The target is a putative addiction module antidote protein from Desulfovibrio sp. An276.

Target sequence: MCKVMKQLAVLDMADLLENEEIMAGYLSEIVATGDSDLVLSAICDIVRAKGMAAIASEAGLSREALDAALSPGAPPDLALVLQLLRAFGLKLLVAPA

Starting binder: MPPESRISNEELEEALDIALEQLEEASKSGDPDDFRAVRRAMFMLLIAAKHHPDLSPEVREMIEELRERYRAARAALAER

Predicted starting complex, target first:
């Protein structure tokens, strides 16, 4: 299970992540902050919205390996991020600022 | 047809009220994880609103208030 990330009290905001267009927009804004811990937290939000077991299976990872890699304080892992984006049905694009 | 948000203006208002309350709690605690949670909620709300076909002026104003208060609270925390 993805480690429990700090979230608002009784509200699970992940319900706002209704579809891939919203997920892509959300993740894009988070990536633009340059805060890797925030990016990992956002990825965990999407994993919860889509389902931990389903994402682990799609990415070819055990649930335990995925949970550990998304732990608070874990070093950034670009390969994992790219792997998870593909599992989410998303792709990474860059544009000039 | 582009996908649209199914969340009503009333549900967005409720979520925004909760986020504003949590921001006040984060300001009191000073815990960076509390601020990160609020920041993620802000981005989720902004994107959901962007995809809302008939966003109310009230929701739009509440989003701007949340963003402004978040920025002020972060600045105050940095001075501590």
């Amino acid at each position: 299970m993805c480690k429990v990330m700090k979230q608002l009290a009784v509200l699970d905001m992940a319900d706002l992540l209704e579809n891939e267009e919203i997920m892509a927009g959300y993740l894009s804004e988070i990536v633009a902050t340059g805060d890797s811990d925030l990016v990992l937290s956002a990825i965990c939000d999407i994993v919860r919205a889509k389902g931990m077991a389903a994402i682990a299976s799609e990415a070819g990872l055990s649930r335990e390996a995925l949970d550990a890699a998304l732990s608070p304080g874990a070093p950034p892992d670009l390969a994992l991020v790219l792997q998870l984006l593909r599992a989410f049905g998303l792709k990474l694009l860059v544009a000039p600022a | 047809m582009p996908p649209e948000s199914r969340i009503s203006n009333e549900e967005l208002e409720e979520a925004l009220d909760i986020a504003l309350e949590q921001l006040e709690e984060a300001s009191k605690s000073g815990d960076p994880d509390d601020f990160r949670a609020v920041r993620r909620a802000m981005f989720m709300l902004l994107i959901a609103a962007k995809h809302h076909p008939d966003l109310s002026p009230e929701v739009r104003e509440m989003i701007e208030e949340l963003r402004e208060r978040y920025r002020a609270a972060r600045a105050a925390l940095a001075e501590r």

Every structure and every effect on binding described here comes from computation, not experiment.

The first mutant carries F43L, M44L and I47V, and against the starting design it likely wins on binding by a wide margin. All three edits lie in the binder's second helix. L43 keeps the target's E29 and I30 but gives up Y26 and T33. L44 stays against the target's M13, L16, L17 and Y26 while leaving D45, and V47 covers target residues I22 and G25 as isoleucine did. Compact aliphatic side chains may fit this largely hydrophobic surface more easily, though no single edit can take the credit. This becomes the best design so far.

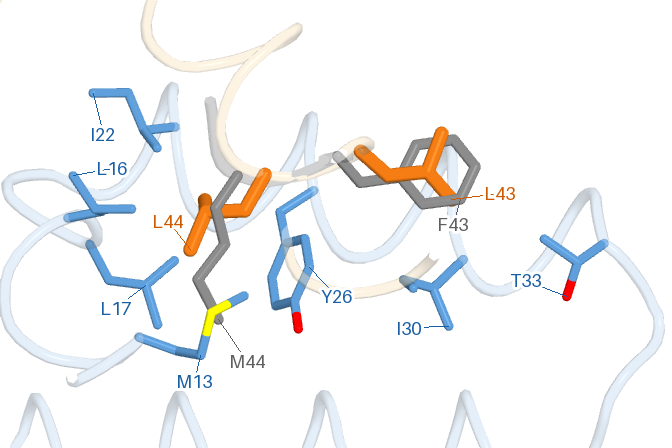
M44L and F43L near target residues M13, L16, L17, Y26 and I30, with old side chains in gray, new ones in orange and the target's residues in blue. Only one of the repeated predictions is pictured each time, with dashes for its possible hydrogen bonds; the text goes by what most predictions agree on, which may be fewer bonds.

For I7V, R36V and V47A, the predicted change in binding is a large decrease. V7, in the binder's opening loop, keeps a backbone hydrogen bond to the target's E18 but no longer packs against it. V36 loses arginine's salt bridges to the target's D35 and D37, and A47 trades the target's I22 for Y26. Thinner packing and lost charge pairing could both contribute.

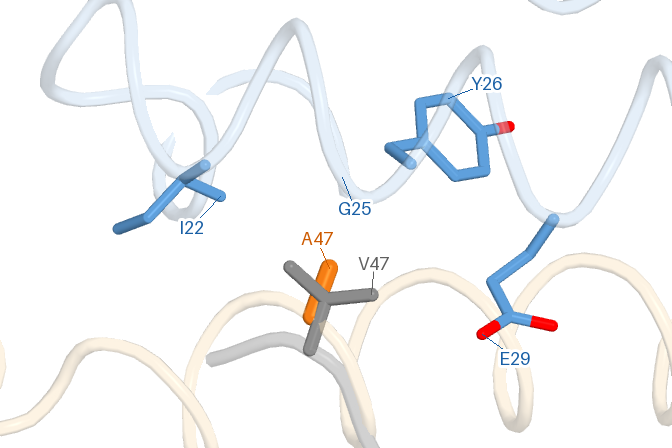
V47A beside target residues I22, G25 and Y26.

Versus the best design so far, the mutant with R6K, L43F and L44I is predicted to bind far worse. K6 preserves the binder's backbone hydrogen bond to the target's E18. F43 regains the target's Y26 and T33, so touching more residues is no guarantee of a better result. I44 loses the target's L17, perhaps because isoleucine branches close to the backbone and cannot fill the same space as leucine.

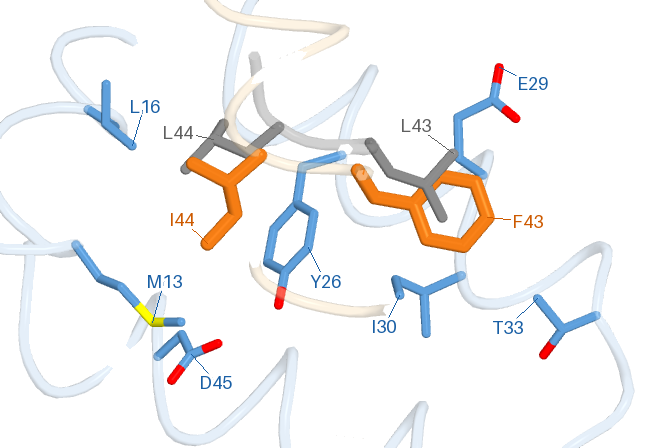
L44I and L43F among target residues M13, L16, Y26, E29, I30 and T33.

Against the best design so far, I7R, A37L and A48P likely lose on binding. R7 exchanges packing on the target's L16 for a salt bridge to E18 and a hydrogen bond to the backbone of D15. L37 reaches the target's K6, Q7 and L8, and P48 settles against its I22. These gains may be outweighed by the lost hydrophobic contact, or by proline straining the second helix.

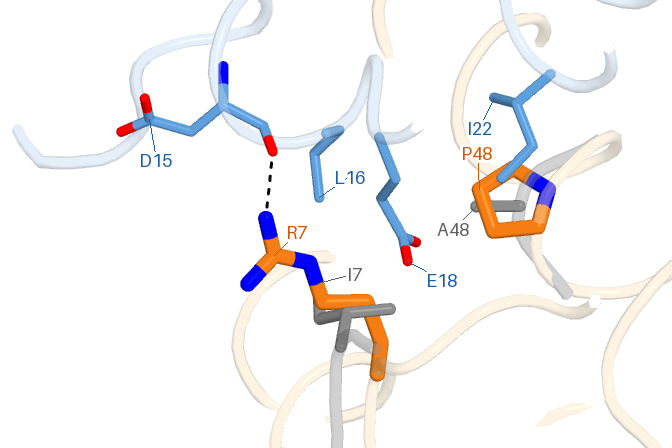
I7R and A48P with target residues D15, L16, E18 and I22.

With A37V and L43W, computed binding falls sharply. V37 packs against the target's K6, Q7 and L8, where alanine made only glancing contact. W43 meets the same target residues as leucine, E29 and I30, despite its much larger ring. The contacts show no obvious loss, although the tryptophan may be awkward to accommodate against the target's helix.

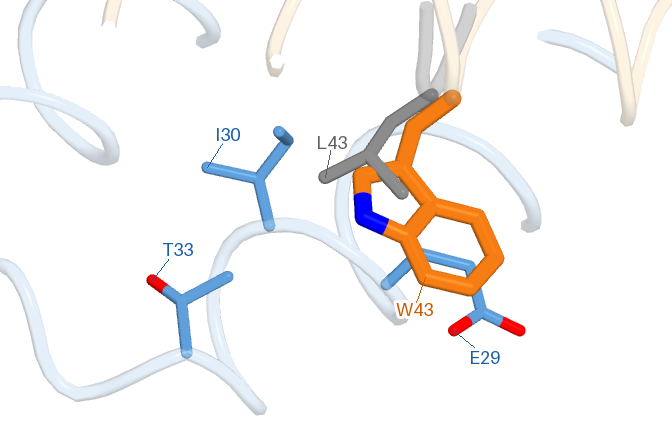
L43W next to target residues E29, I30 and T33.

The mutant combining R40H, L43Y and L44I is expected to bind far worse than the best design so far. It has no reliable modelled position on the target, so its contacts cannot be read. The binder's R40 had packed against the target's Y26 and S41 and formed a salt bridge with D45. Histidine is shorter and mostly uncharged, making it an unlikely substitute, but the other two edits also appeared or had aromatic counterparts in earlier losses.

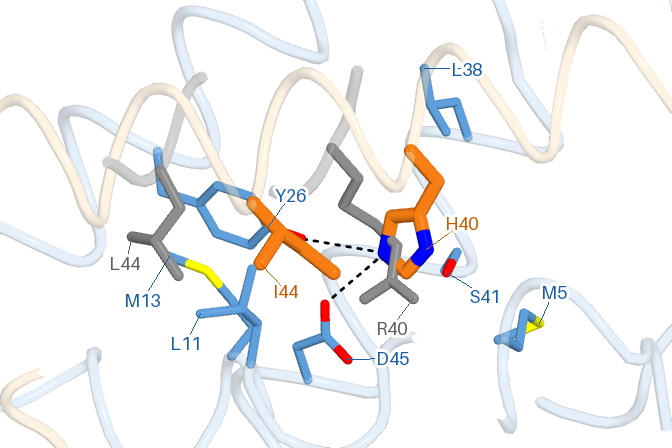
R40H and L44I with target residues M13, Y26, S41 and D45.

P3N, R6Y and V47Y likely lose heavily on binding against the best design so far. Binder position 3 has no stable contact either way, while Y6 loses the backbone hydrogen bond to the target's E18. Y47 leaves the target's I22 for E29, which the binder's L43 stops touching. Position 47 faces the target's G25, where helices can approach closely, so a tyrosine there plausibly crowds the interface.

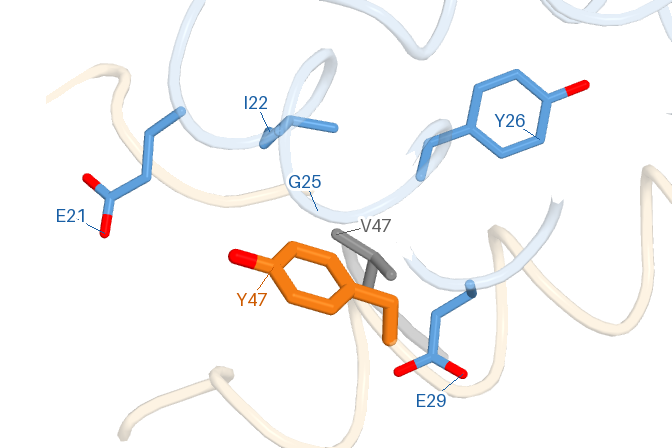
V47Y near target residues I22, G25 and E29.

For S5A, R39Y and L45K, predicted binding is essentially unchanged. A5 loses a faint contact with the target's E18, Y39 rests on the target's L38 instead of T33, and K45 lets go of its L16. The binder also shifts, and its R40 picks up the target's L38 and A42, which may offset the losses. The edits are not kept, and the first mutant remains the best design so far.

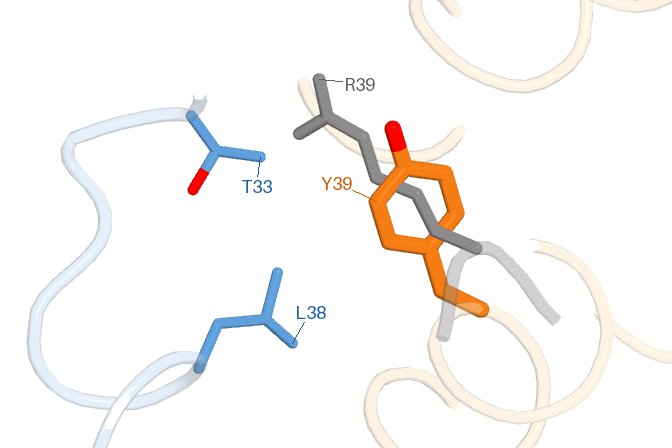
R39Y beside target residues T33 and L38.

Versus the best design so far, the mutant with A37S and E61R is predicted to bind better. The binder's A37 only grazed the target's K6 and L8, and serine makes no lasting contact. Position 61, in the third helix, stays clear of the target with either side chain. The contacts do not explain the gain, though a more positive binder might suit the target's many acidic residues. Both edits are carried forward.

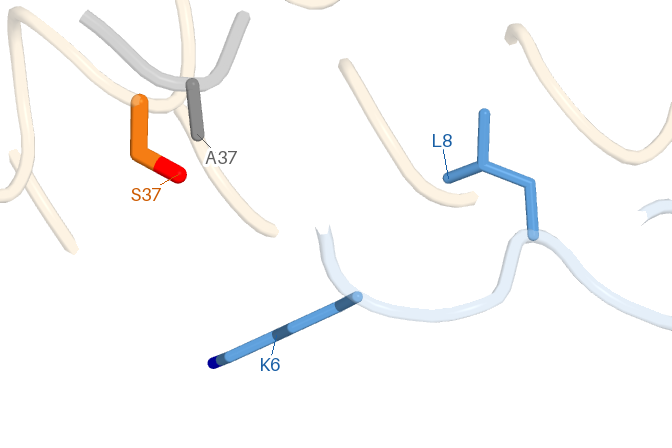
A37S near target residues K6 and L8.

Against this updated design, D33N and L45D likely lose on binding by a wide margin. N33 forms a hydrogen bond to the target's K3, but D45 on the binder gives up the target's L16 and only brushes L11. The binder's L44 also loses the target's L17. Since lysine at 45 was tolerated in an earlier mutant, the trouble may be specific to aspartate, a poor helix former that holds its charge close to the hydrophobic surface.

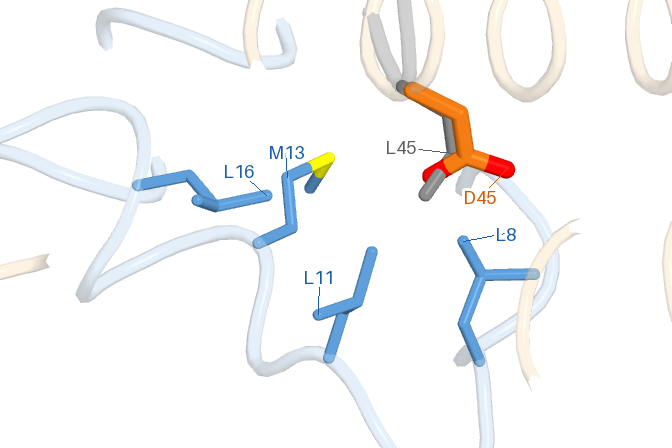
L45D with target residues L11, M13 and L16.

With S37V, A48I and H51A, computed binding increases. V37 packs against the target's K6, Q7 and L8, and I48 adds the target's I22 to alanine's contact with L16. A51 largely withdraws from the target's E21 and I22, while the binder's H52 gains a hydrogen bond to E18. Wider hydrophobic coverage is a plausible cause. Valine at 37 also accompanied L43W, so tryptophan now looks the likelier source of that loss. This mutant becomes the best design so far.

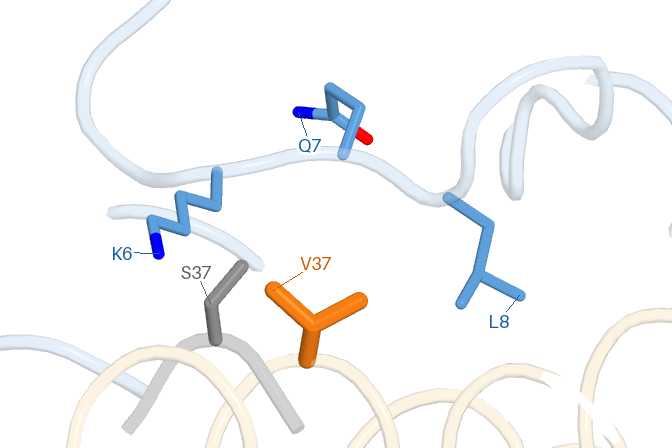
S37V against target residues K6, Q7 and L8.

The mutant with R6K, I18T and R39G is expected to bind worse than the best design so far. K6 makes a backbone hydrogen bond to the target's E18. In the first helix, however, the binder's I18 had covered the target's L8, V10 and L11, and the smaller, polar threonine barely reaches V10. G39 also gives up the target's T33. The lost packing at either site could account for the decline.

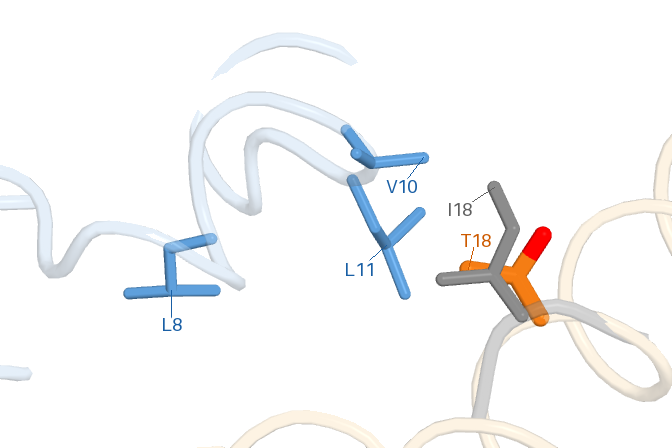
I18T beside target residues L8, V10 and L11.

Against the best design so far, R6Y, D31N and L44A likely lose badly on binding. Y6 skims the target's E18 much as arginine did, and N31 loses a salt bridge to the target's K6. A44 retains only Y26 of the target, abandoning M13, L16 and L17. A methyl group probably leaves this central hydrophobic patch underfilled, though the lost salt bridge may add to the cost.

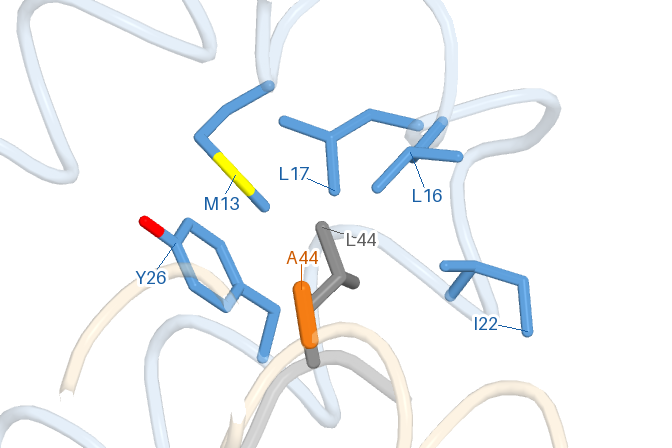
L44A among target residues M13, L16, L17 and Y26.

For A41R, L45F and I48V, the predicted change in binding is a decrease. R41 keeps the target's M13, packs against L11 and forms a hydrogen bond to the L11 backbone. F45 makes firmer contact with the target's L16, whereas V48 only just reaches L16 and I22. The added bulk at 41 and 45 apparently does not make up for the shorter side chain at 48, and may carry a cost of its own.

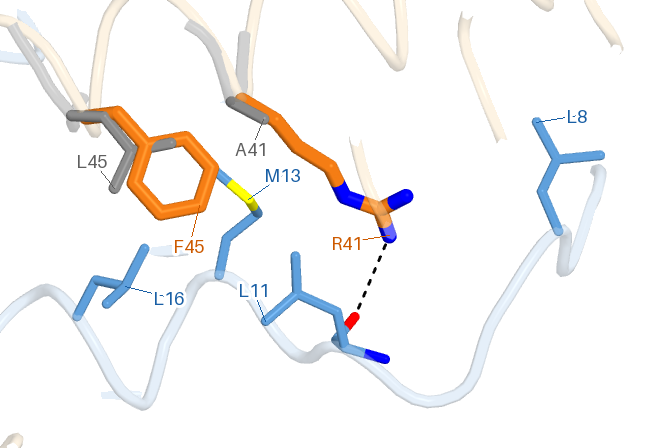
A41R and L45F near target residues L11, M13 and L16.

Versus the best design so far, the mutant with I7Y, A15V and L44K is predicted to bind far worse, and the model cannot place it with confidence. All three replaced side chains had touched the target's L16, with the binder's A15 also meeting L11 and its L44 meeting M13, L17 and Y26. Burying a lysine among those residues is probably costly, and the larger groups at 7 and 15 may crowd the same patch.

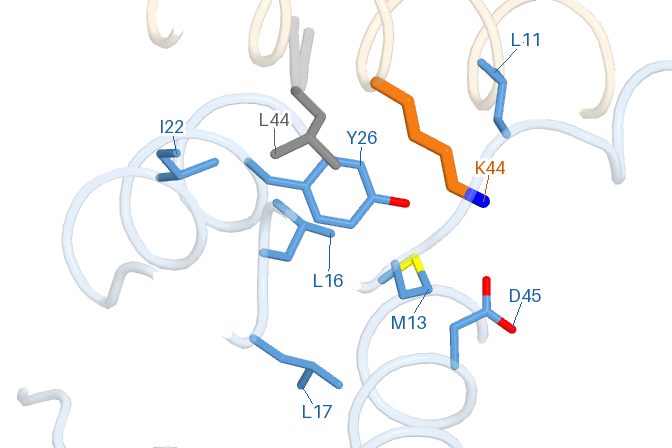
L44K with target residues M13, L16, L17 and Y26.

E11R, D34L and R36G likely win on binding against the best design so far. Binder position 11, in the first helix, had no stable contact as glutamate, but as arginine it forms a salt bridge with the target's D15. L34 gives up a salt bridge to the target's K6, and G36 loses one to D35 along with most of its packing. The new charge pair may drive the gain, and the old ones seem dispensable here. All three edits are carried forward.

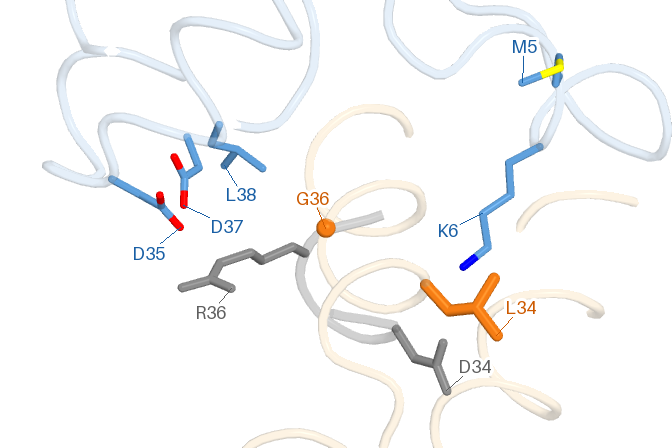
R36G and D34L near target residues M5, K6, D35 and L38.

With D33S and I48V, computed binding decreases. Binder position 33 has no steady contact before or after, and V48 still packs against the target's I22. The binder's I7 loses its backbone hydrogen bond to the target's E18. The local contacts explain little, but this second loss involving I48V suggests that isoleucine's extra carbon is useful.

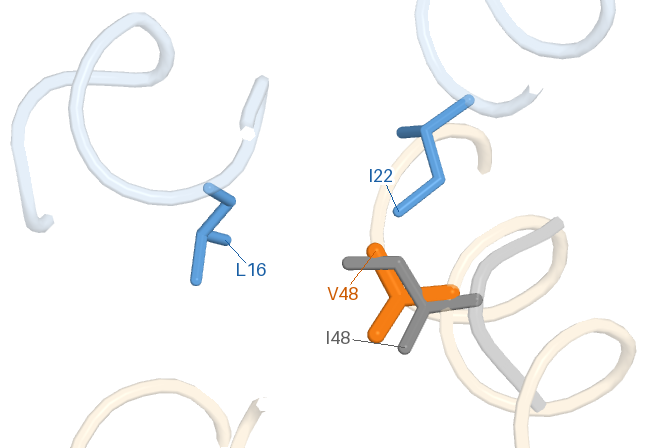
I48V beside target residues L16 and I22.

The mutant with R11E and R40F is expected to bind far worse than the best design so far, and no dependable bound arrangement emerges. The edits remove the salt bridges to the target's D15 and D45. The binder's R40 had also lain against the target's M13, Y26, I30, L38 and S41, and a rigid ring may be unable to follow that path. Earlier designs docked with glutamate at 11, which points to R40F as the likelier disruption.

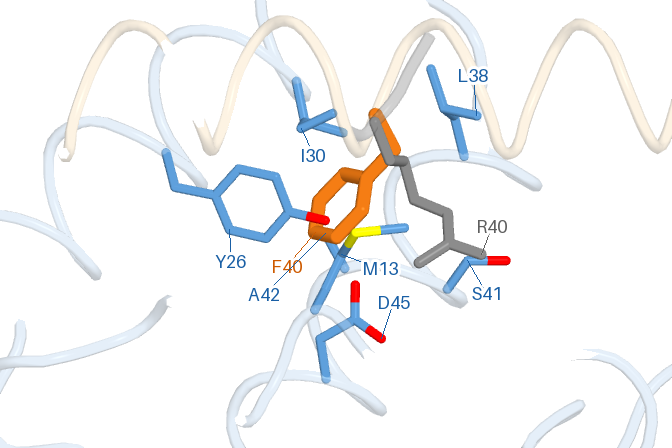
R40F laid onto the earlier design's pose, with target residues M13, Y26, I30, L38, S41 and D45.

Against the best design so far, R40L and A41L likely lose on binding. L40 keeps the target's Y26, I30 and L38 but loses M13, S41 and the salt bridge to D45. L41 adds the target's L11 to its contact with M13. Leucine appears to replace part of arginine's hydrophobic stem but not its charged tip, although extra bulk at 41 may also contribute.

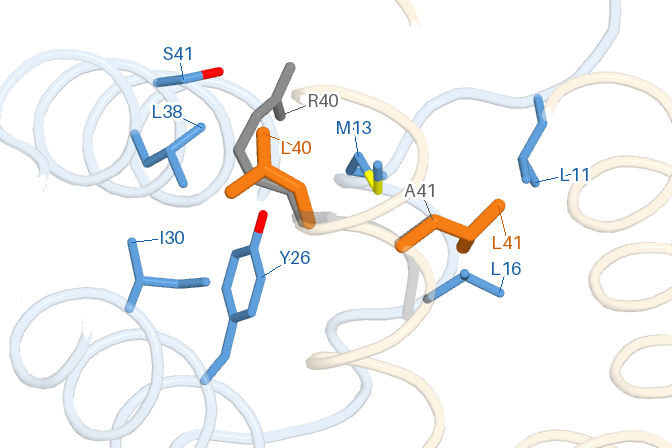
R40L and A41L among target residues L11, M13, Y26, I30, L38 and S41.

The best design overall is the mutant that introduced E11R, D34L and R36G, and it also carries A37V, F43L, M44L, I47V, A48I, H51A and E61R. It is predicted to bind far better than the starting design, with a confidently modelled interface.

Final binder: MPPESRISNERLEEALDIALEQLEEASKSGDPDLFGVVRRAMLLLLVIAKAHPDLSPEVRRMIEELRERYRAARAALAER

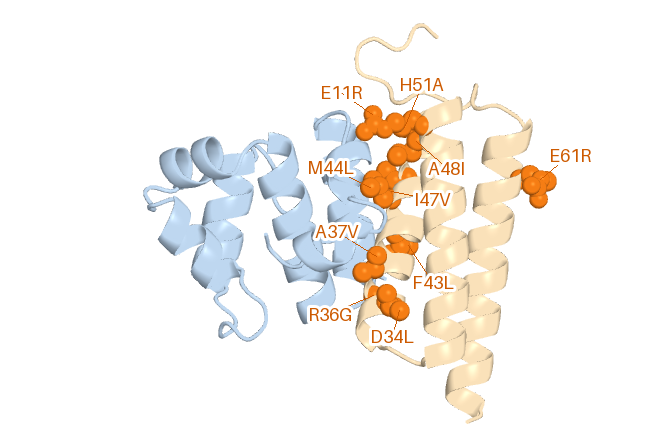
The final complex, with the target in pale blue, the binder in pale orange and the side chains that differ from the start as orange spheres.

The predictions favor a binder whose second helix lays medium-sized aliphatic side chains across the target's hydrophobic face. That means leucine at 44 against the target's M13, L16, L17 and Y26, leucine at 43 against E29 and I30, valine at 47 over I22 and G25, and isoleucine at 48 beside I22. They also favor arginine at 40, which combines hydrophobic packing with a salt bridge to the target's D45, and a small alanine at 41. Around this core, the binder's I7 and A15 cover the target's L16, its I18 covers V10 and L11, and its R11 pairs with D15.

Because the edits came in groups, each preference remains an inference. The predictions argue against aromatic rings at binder positions 40, 43 and 47, against alanine, isoleucine or lysine at 44, and against aspartate at 45, proline at 48 or smaller side chains at 18 and 48. A well-fitted core appears to matter more than extra contacts at the rim.